Engineer: A phenylalanine ends the target's chain and is the only aromatic residue in the site we're discussing. The target is a peptidyl-tRNA hydrolase from Neocallimastigaceae, and the design is a 65-residue minibinder.

Target: MEISLQSIVLFSVLTFTISYFAFNGTSNKKEINSNEEVIIKSKASKLNIVIRGDAKIDKQRLIKLATQSTLAAIDTASQYNPQVYRRWSREGQPKVTLKCPDENEMNNLIKSAKKYKVHVQSINDKTTNKPLILAVGPDYQDKVNMITGHLKLF

Starting binder: NPVNFGGLSPERQEEIFRAADMPYDEIVALVRRRREAAGIPQDEDSPPPTIEELVDVVMAYRAAQ

A model of the two together, with the target as the first chain:
Amino acid sequence: MEISLQSIVLFSVLTFTISYFAFNGTSNKKEINSNEEVIIKSKASKLNIVIRGDAKIDKQRLIKLATQSTLAAIDTASQYNPQVYRRWSREGQPKVTLKCPDENEMNNLIKSAKKYKVHVQSINDKTTNKPLILAVGPDYQDKVNMITGHLKLF
Amino acid sequence: NPVNFGGLSPERQEEIFRAADMPYDEIVALVRRRREAAGIPQDEDSPPPTIEELVDVVMAYRAAQ
């Protein structure tokens, strides 16, 4: 039904809040005062798309949100991490989808990304303003794994 | 915490919103065509597209526009 699709587009507002984490300008550098060094063993890079498993997101909406988070992450990386972005893109933009069980774990991931200096982009639920999807990277897989390596595949 | 569209113009945000709006059945069909082009036959028993495959074909379709 075309009318219901148009309604979804008009009010397809998940409040998606595309947000920079930690490294948006110099104003974020004080949030990283407890940083830990990550040994980069490989230049391989990936983008991890973390999805709240406790959210009941239908397939159509999920792909839309995952794509939007990917596009936002590309904009961030191309501007603020261009060497890694170019390598990731040259390698075929490798992506992994992961399951996050709840909001508390999502908040822990955001804090961890700040700690390891990895950019994130979140899309938040319009009603609750809480993250539904978190794009982590693209960045070196060694850094991304420190943040998300404990999560199961979606 | 303020809602952070950091570094993205309102125009760019709107482009991202519009670019991801494709019918699911069309996205699935693109994944199956990409698999066939890569030499992987598609039938009723073929695995459903992964989220990564679905995102990849939407990204490619957008880039071709």
């Amino acid at each position: 039904m075309e009318i219901s699709l148009q309604s979804i587009v008009l009010f397809s507002v998940l409040t998606f809040t595309i947000s920079y984490f930690a490294f948006n300008g110099t104003s974020n550098k004080k949030e990283i005062n407890s940083n830990e060094e990550v040994i980069i063993k490989s230049k391989a890079s990936k983008l991890n798309i973390v999805i709240r498993g406790d959210a009941k997101i239908d397939k159509q909406r999920l792909i839309k949100l995952a794509t939007q988070s990917t596009l936002a992450a590309i904009d961030t990386a191309s501007q603020y991490n261009p060497q890694v972005y170019r390598r990731w893109s040259r390698e075929g933009q490798p992506k992994v989808t992961l399951k996050c069980p709840d909001e508390n774990e999502m908040n822990n991931l955001i804090k961890s990304a700040k700690k390891y200096k990895v950019h994130v982009q979140s899309i938040n639920d319009k009603t609750t303003n809480k993250p539904l999807i978190l794009a982590v990277g693209p960045d070196y897989q060694d850094k991304v794994n420190m943040i998300t390596g404990h999560l199961k595949l979606f | 915490n303020p809602v952070n569209f950091g570094g993205l113009s309102p125009e760019r945000q709107e482009e991202i919103f519009r670019a991801a709006d494709m019918p699911y059945d069309e996205i699935v069909a693109l994944v199956r065509r990409r698999r066939e082009a890569a030499g992987i036959p598609q039938d009723e028993d073929s695995p459903p597209p992964t989220i990564e495959e679905l995102v990849d074909v939407v990204m490619a379709y957008r880039a071709a526009q």

How does the binder sit?

Analyst: Its first and third helices lie along the target helix running from Lys59 to Asp75, and the third also reaches that phenylalanine, Phe154. All structures and binding effects here are computed, not measured. We compare each mutant with the reference, the best design so far.

Engineer: Does Asp21 to Gln, in the loop after the binder's first helix, weaken or strengthen association?

Analyst: It's predicted to weaken it. Asp21 forms a salt bridge with target Lys64, whereas neutral glutamine only grazes that lysine and the binder shifts. The negative charge seems to matter.

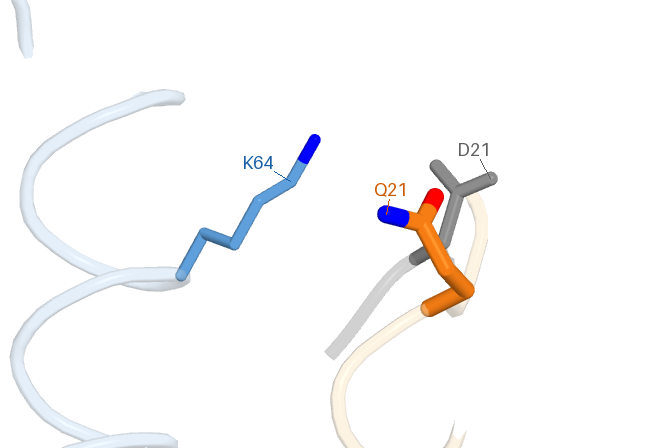
Asp21 to Gln near target Lys64, with the old binder overlaid on the new pose, the old side chain gray, the new one orange and target residues blue. Dashes in these pictures mark polar contacts in a single prediction; the discussion ignores those that don't recur across predictions.

Engineer: Tell me whether Leu8 to Phe with Ile51 to Phe affects binding.

Analyst: It seems to: predicted binding weakens greatly. Loop residue Leu8 rests on target Ala72 and Asp75, and Ile51, in the third helix, nestles among target Leu62, Ile63, Thr97 and Phe154. The mutant has no reliable placement. The rings may be too bulky, but neither can be blamed alone.

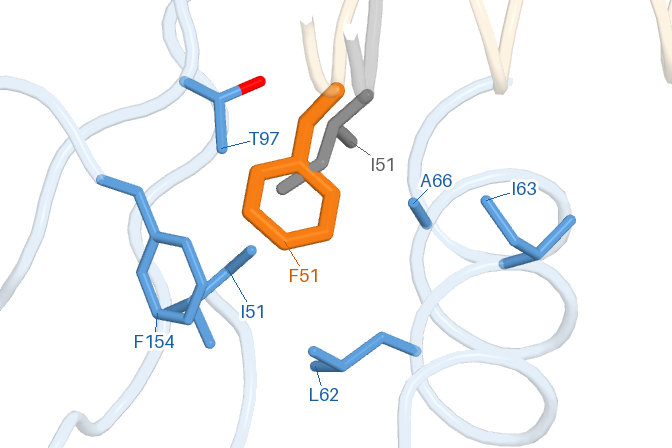
Ile51 to Phe among target Ile51, Leu62, Ile63, Ala66, Thr97 and Phe154.

Engineer: Would Val58 to Gly, in the third helix, bind better or worse than the reference?

Analyst: Worse, by prediction. Valine lies against target Thr67, and with glycine the binder's position becomes uncertain. Glycine removes that packing and probably loosens the helix too.

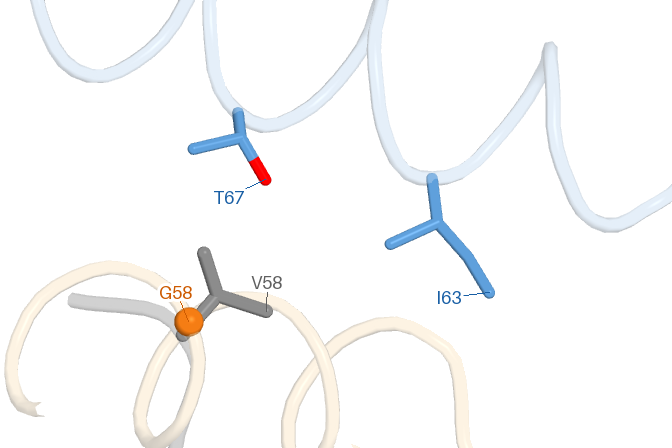
Val58 to Gly beside target Ile63 and Thr67.

Engineer: What's the likely effect of Gly6 to Glu, in a loop near the binder's N-terminus?

Analyst: Likely a large gain in binding, and this becomes the reference. Glycine hardly reaches target Gln121, while Glu6 makes a backbone hydrogen bond to it. The pose shifts, and binder Phe5 now meets target Gln68, Gln121 and Ile123. No salt bridge appears, so the benefit may come from a less flexible backbone settling against the target's strand.

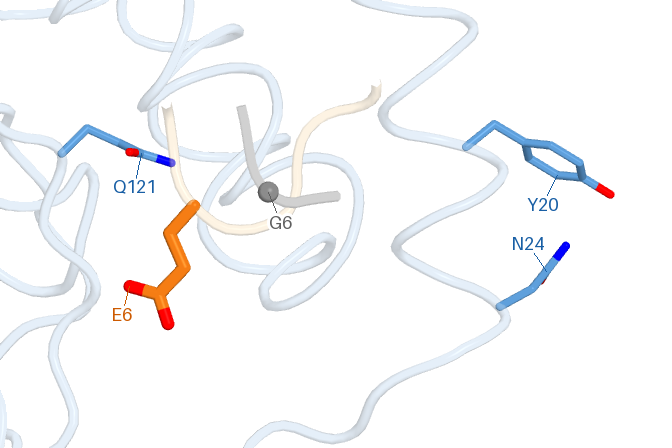
Gly6 to Glu with target Tyr20, Asn24 and Gln121.

Engineer: Does Asp56 to Lys, in the third helix, enhance binding?

Analyst: No, it sharply reduces predicted binding. Asp56 pairs with target Lys95, but lysine finds no lasting partner, presumably because like charges repel. The binder moves, and its Glu6 loses the bond to target Gln121.

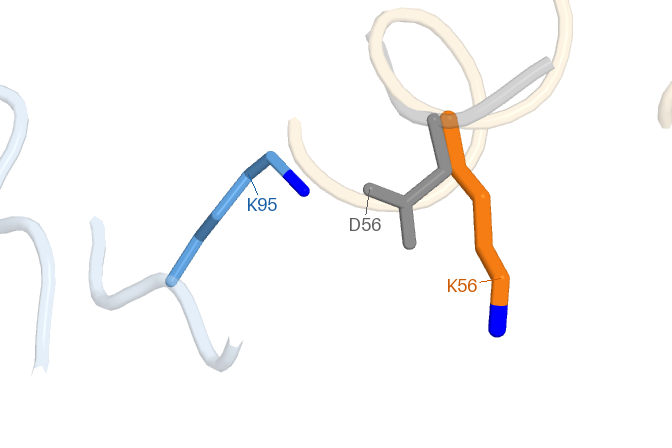
Asp56 to Lys near target Lys95.

Engineer: Do Phe5 to Val and Ala64 to Val together weaken or strengthen association?

Analyst: They weaken it in the prediction. Phe5, on the binder's short strand, touches target Gln68, Ala72, Gln121 and Ile123; valine keeps only Gln121. The pose changes and the Glu6 hydrogen bond goes. Binder position 64, ending the third helix, has no steady contact either way. That points toward Val5, though the substitutions aren't separated.

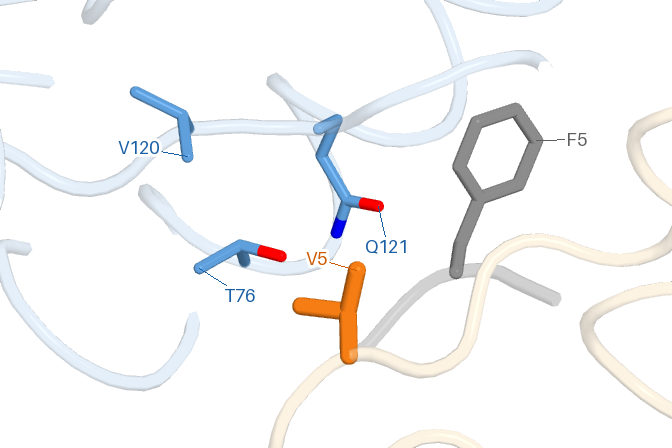
Phe5 to Val with target Thr76, Val120 and Gln121, the old binder overlaid on the new pose.

Engineer: Tell me whether Phe5 to Leu with Phe17 to Ser affects binding.

Analyst: It seems to: predicted binding improves greatly, and both join Glu6 in the new reference. Of phenylalanine's partners, Leu5 retains just target Ile123. In the first helix, Phe17 leaned on target Gln68, whereas Ser17 hydrogen-bonds to target Lys64.

Some helix packing is lost, but the N-terminus engages. Binder Asn1 makes a backbone hydrogen bond to target Arg61, Pro2 pairs backbones with target Lys126, and Val3 meets target Leu65. Shedding bulk may let that segment lie closer, though neither substitution can take the credit alone.

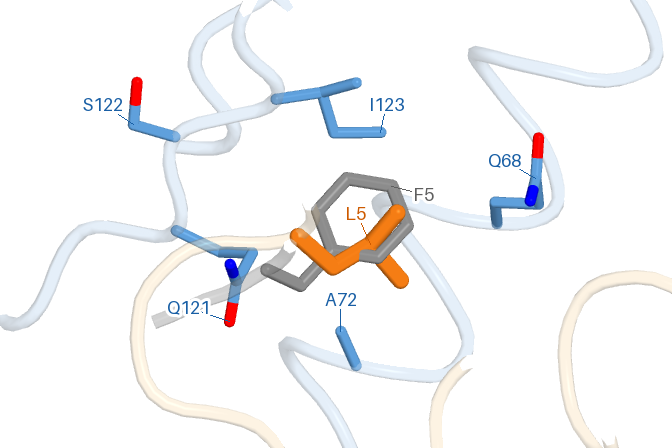
Phe5 to Leu with target Gln68, Ala72, Gln121, Ser122 and Ile123, the old binder overlaid on the new pose.

Engineer: Would Ile16 to Thr, in the first helix, bind better or worse?

Analyst: Far worse, as modelled. Isoleucine covers target Gln68, Leu71 and Ala72. Threonine adds a hydrogen bond to Gln68 but gives up Ala72, and the three newly gained N-terminal contacts disappear. A polar bond seems a poor trade for hydrophobic coverage here.

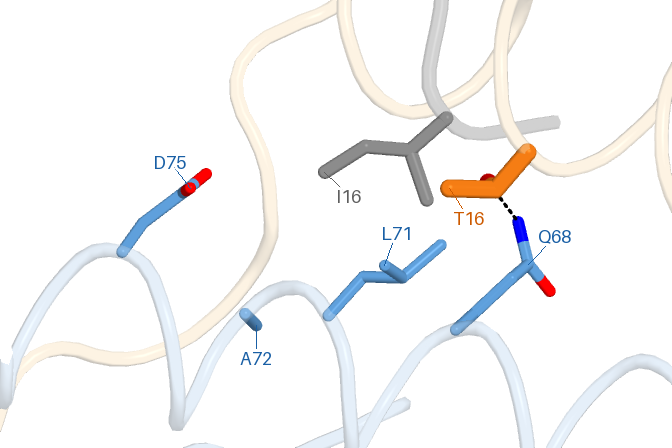
Ile16 to Thr beside target Gln68, Leu71, Ala72 and Asp75.

Engineer: What's the likely effect of Ser17 to Glu?

Analyst: Likely a loss in binding. Serine's hydrogen bond to target Lys64 goes, and glutamate merely brushes target Gln68. You might expect a salt bridge with the lysine, but none forms, perhaps because the longer side chain is badly placed for it.

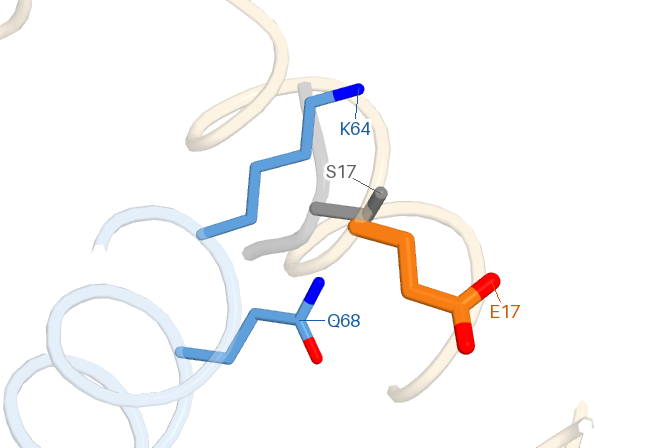
Ser17 to Glu near target Lys64 and Gln68.

Engineer: Does Asp21 to Arg enhance binding?

Analyst: No, predicted binding falls steeply. The salt bridge and packing with target Lys64 give way to a glancing touch on target Gln60. The binder shifts, loosening its N-terminal contacts. Together with the glutamine mutant, this suggests Lys64 wants an acidic partner.

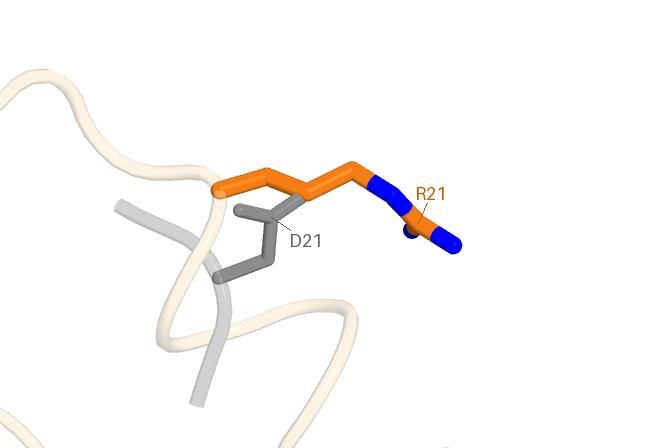
Asp21 to Arg, the old binder overlaid on the new pose, with no target residue near enough to draw.

Engineer: Do Met59 to Leu and Ala64 to Ile, both in the third helix, weaken or strengthen association?

Analyst: They're predicted to weaken it greatly. Methionine spans target Thr70 and Leu71, while leucine reaches only Leu71. Binder Ile64 picks up target Ile8, far from the main site, where alanine had no steady partner. Methionine's flexible reach may matter, but either substitution could be responsible.

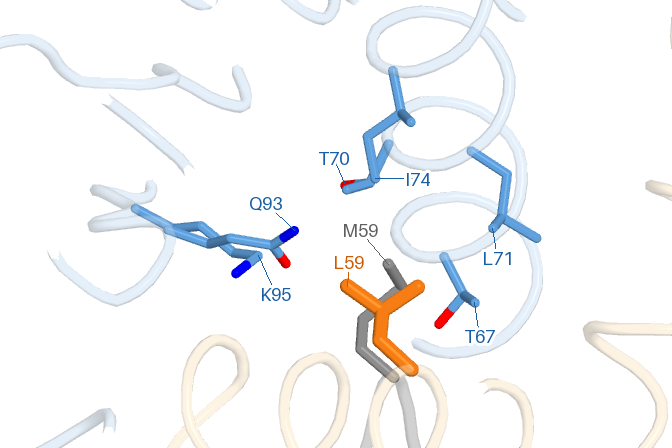
Met59 to Leu with target Thr67, Thr70, Leu71, Ile74, Gln93 and Lys95.

Engineer: Tell me whether Val3 to Leu, on the binder's strand, affects binding.

Analyst: It seems to: computed binding weakens a great deal. Valine fits against target Leu65, Ile123 and Asn124; leucine keeps only Ile123. The pose shifts, and binder Pro2 and Asn4 lose their backbone pairing with target Lys126 and Asn124. Compact, beta-branched valine favors strands and probably holds this one in register.

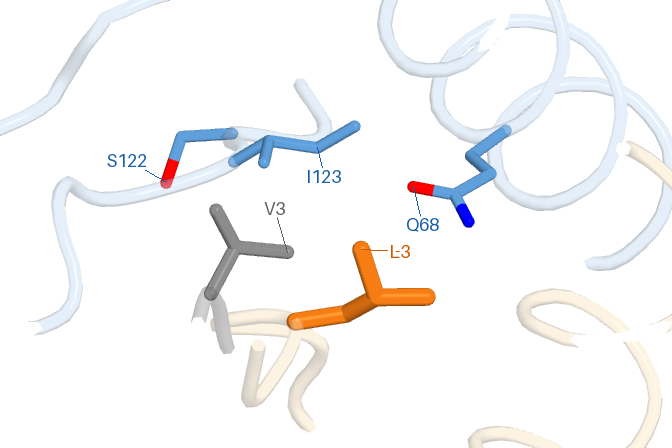
Val3 to Leu with target Gln68, Ser122 and Ile123, the old binder overlaid on the new pose.

Engineer: Would Arg12 to Val with Val57 to Ala bind better or worse?

Analyst: Much worse, the prediction says. Arg12, in the first helix, forms a salt bridge with target Asp75, which valine can only touch. The binder moves and N-terminal contacts are lost. Position 57, in the third helix, has no steady target contact either way. The missing charge pair is the likelier cause, though Ala57 could disturb the binder's own packing.

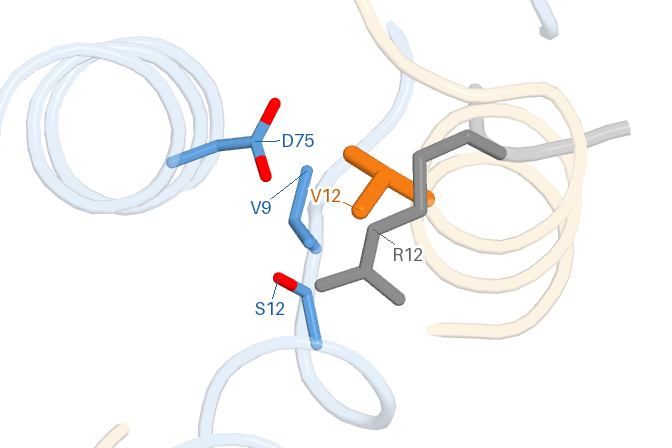
Arg12 to Val with target Val9, Ser12 and Asp75, the old binder overlaid on the new pose.

Engineer: What's the likely effect of Arg33 to Lys, in the second helix?

Analyst: Likely no real change in binding, so the reference stays. Neither side chain engages the target consistently, and the charge is conserved.

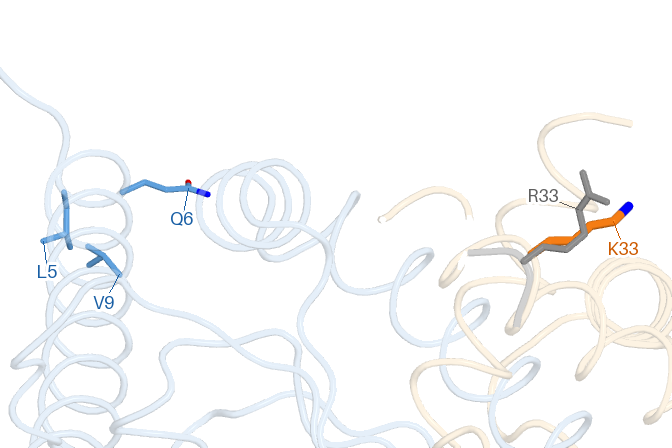
Arg33 to Lys with target Leu5, Gln6 and Val9.

Engineer: Does Arg34 to Leu, next door, enhance binding?

Analyst: No, predicted binding is essentially unaltered, and Arg34 is kept. This position also lacks a lasting target contact before and after, which probably explains why removing its charge matters so little.

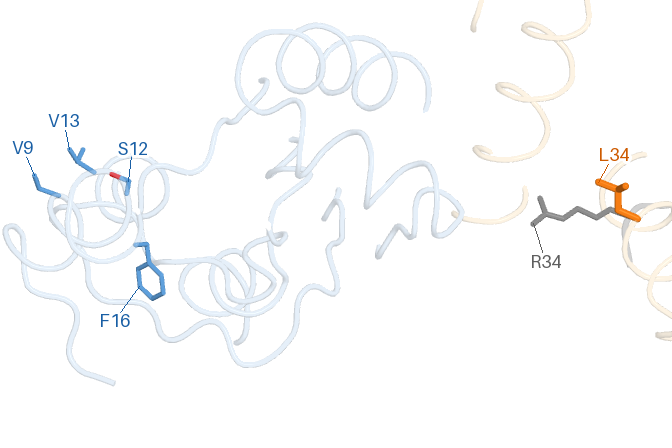
Arg34 to Leu with target Val9, Ser12, Val13 and Phe16.

Engineer: Does Arg62 to Thr, late in the third helix, weaken or strengthen association?

Analyst: It weakens it greatly in the model. Arginine only skims target Leu71, and threonine has no steady contact, which hardly explains so large a loss. The effect may be indirect, since binder Asn1, Glu6 and Ser17 lose hydrogen bonds to target Arg61, Ser122 and Lys64, respectively.

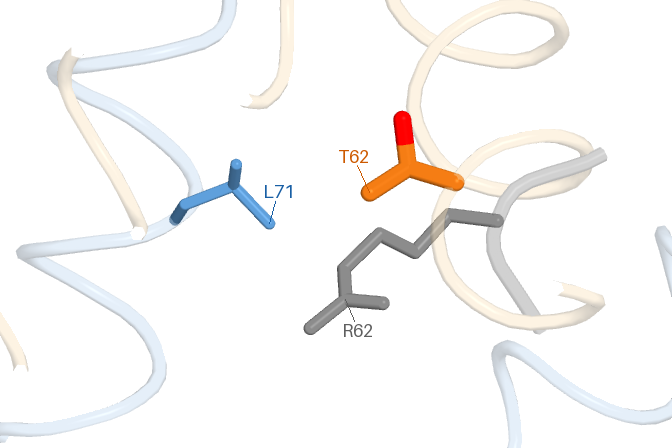
Arg62 to Thr near target Leu71.

Engineer: Tell me whether Tyr24 to Phe, in the second helix, affects binding.

Analyst: It seems to: predicted binding weakens. Tyrosine lies against target Lys59, Gln60 and Ile63, with a backbone hydrogen bond to Gln60. Phenylalanine loses that bond and the Ile63 contact. The hydroxyl is the only chemical difference, so it may help position the ring.

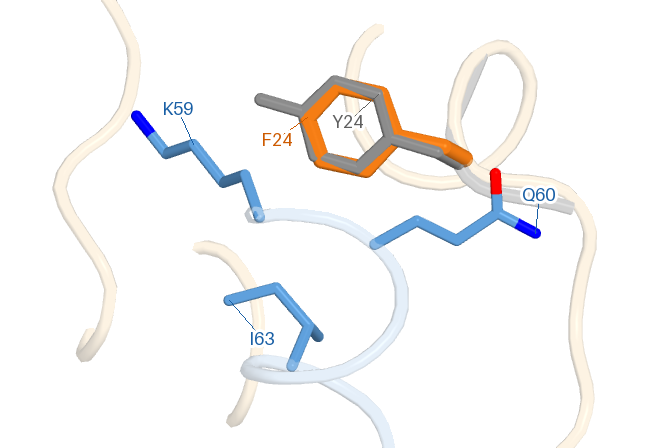
Tyr24 to Phe beside target Lys59, Gln60 and Ile63.

Engineer: Which design comes out best overall?

Analyst: The one carrying Phe5 to Leu, Gly6 to Glu and Phe17 to Ser. It's predicted to bind far better than the start, with a confidently modelled interface.

Final binder: NPVNLEGLSPERQEEISRAADMPYDEIVALVRRRREAAGIPQDEDSPPPTIEELVDVVMAYRAAQ

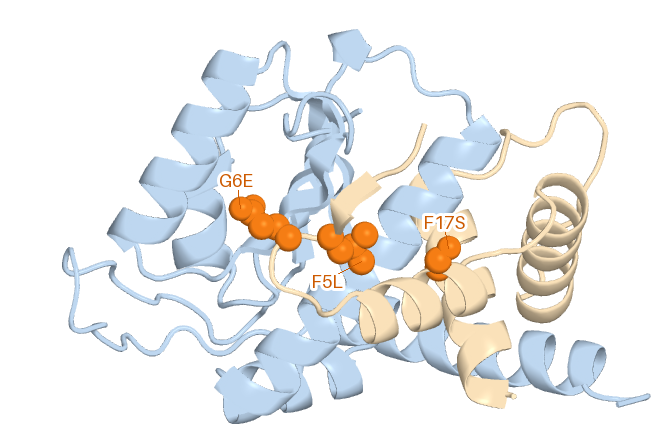
The final complex, target pale blue and binder pale orange, with side chains that differ from the start as orange spheres.

Engineer: So what does this target want from a binder?

Analyst: The predictions favor an N-terminal strand pairing backbones with target Ser122, Asn124 and Lys126, with compact Val3, Leu5 against target Ile123, and glutamate over glycine at position 6.

They favor hydrophobic coverage of the target helix by binder Ile16, Val58 and probably Met59, with Ile51 beside target Phe154. Around that go complementary charges: binder Asp21 for Lys64, Asp56 for Lys95 and probably Arg12 for Asp75. Small, polar Ser17, along with Tyr24 and Arg62, is worth keeping, while positions 33 and 34 appear tolerant.

They disfavor removing or reversing those paired charges, trimming the hydrophobic side chains, putting rings at both 8 and 51, and anything that pulls the N-terminal strand off the target.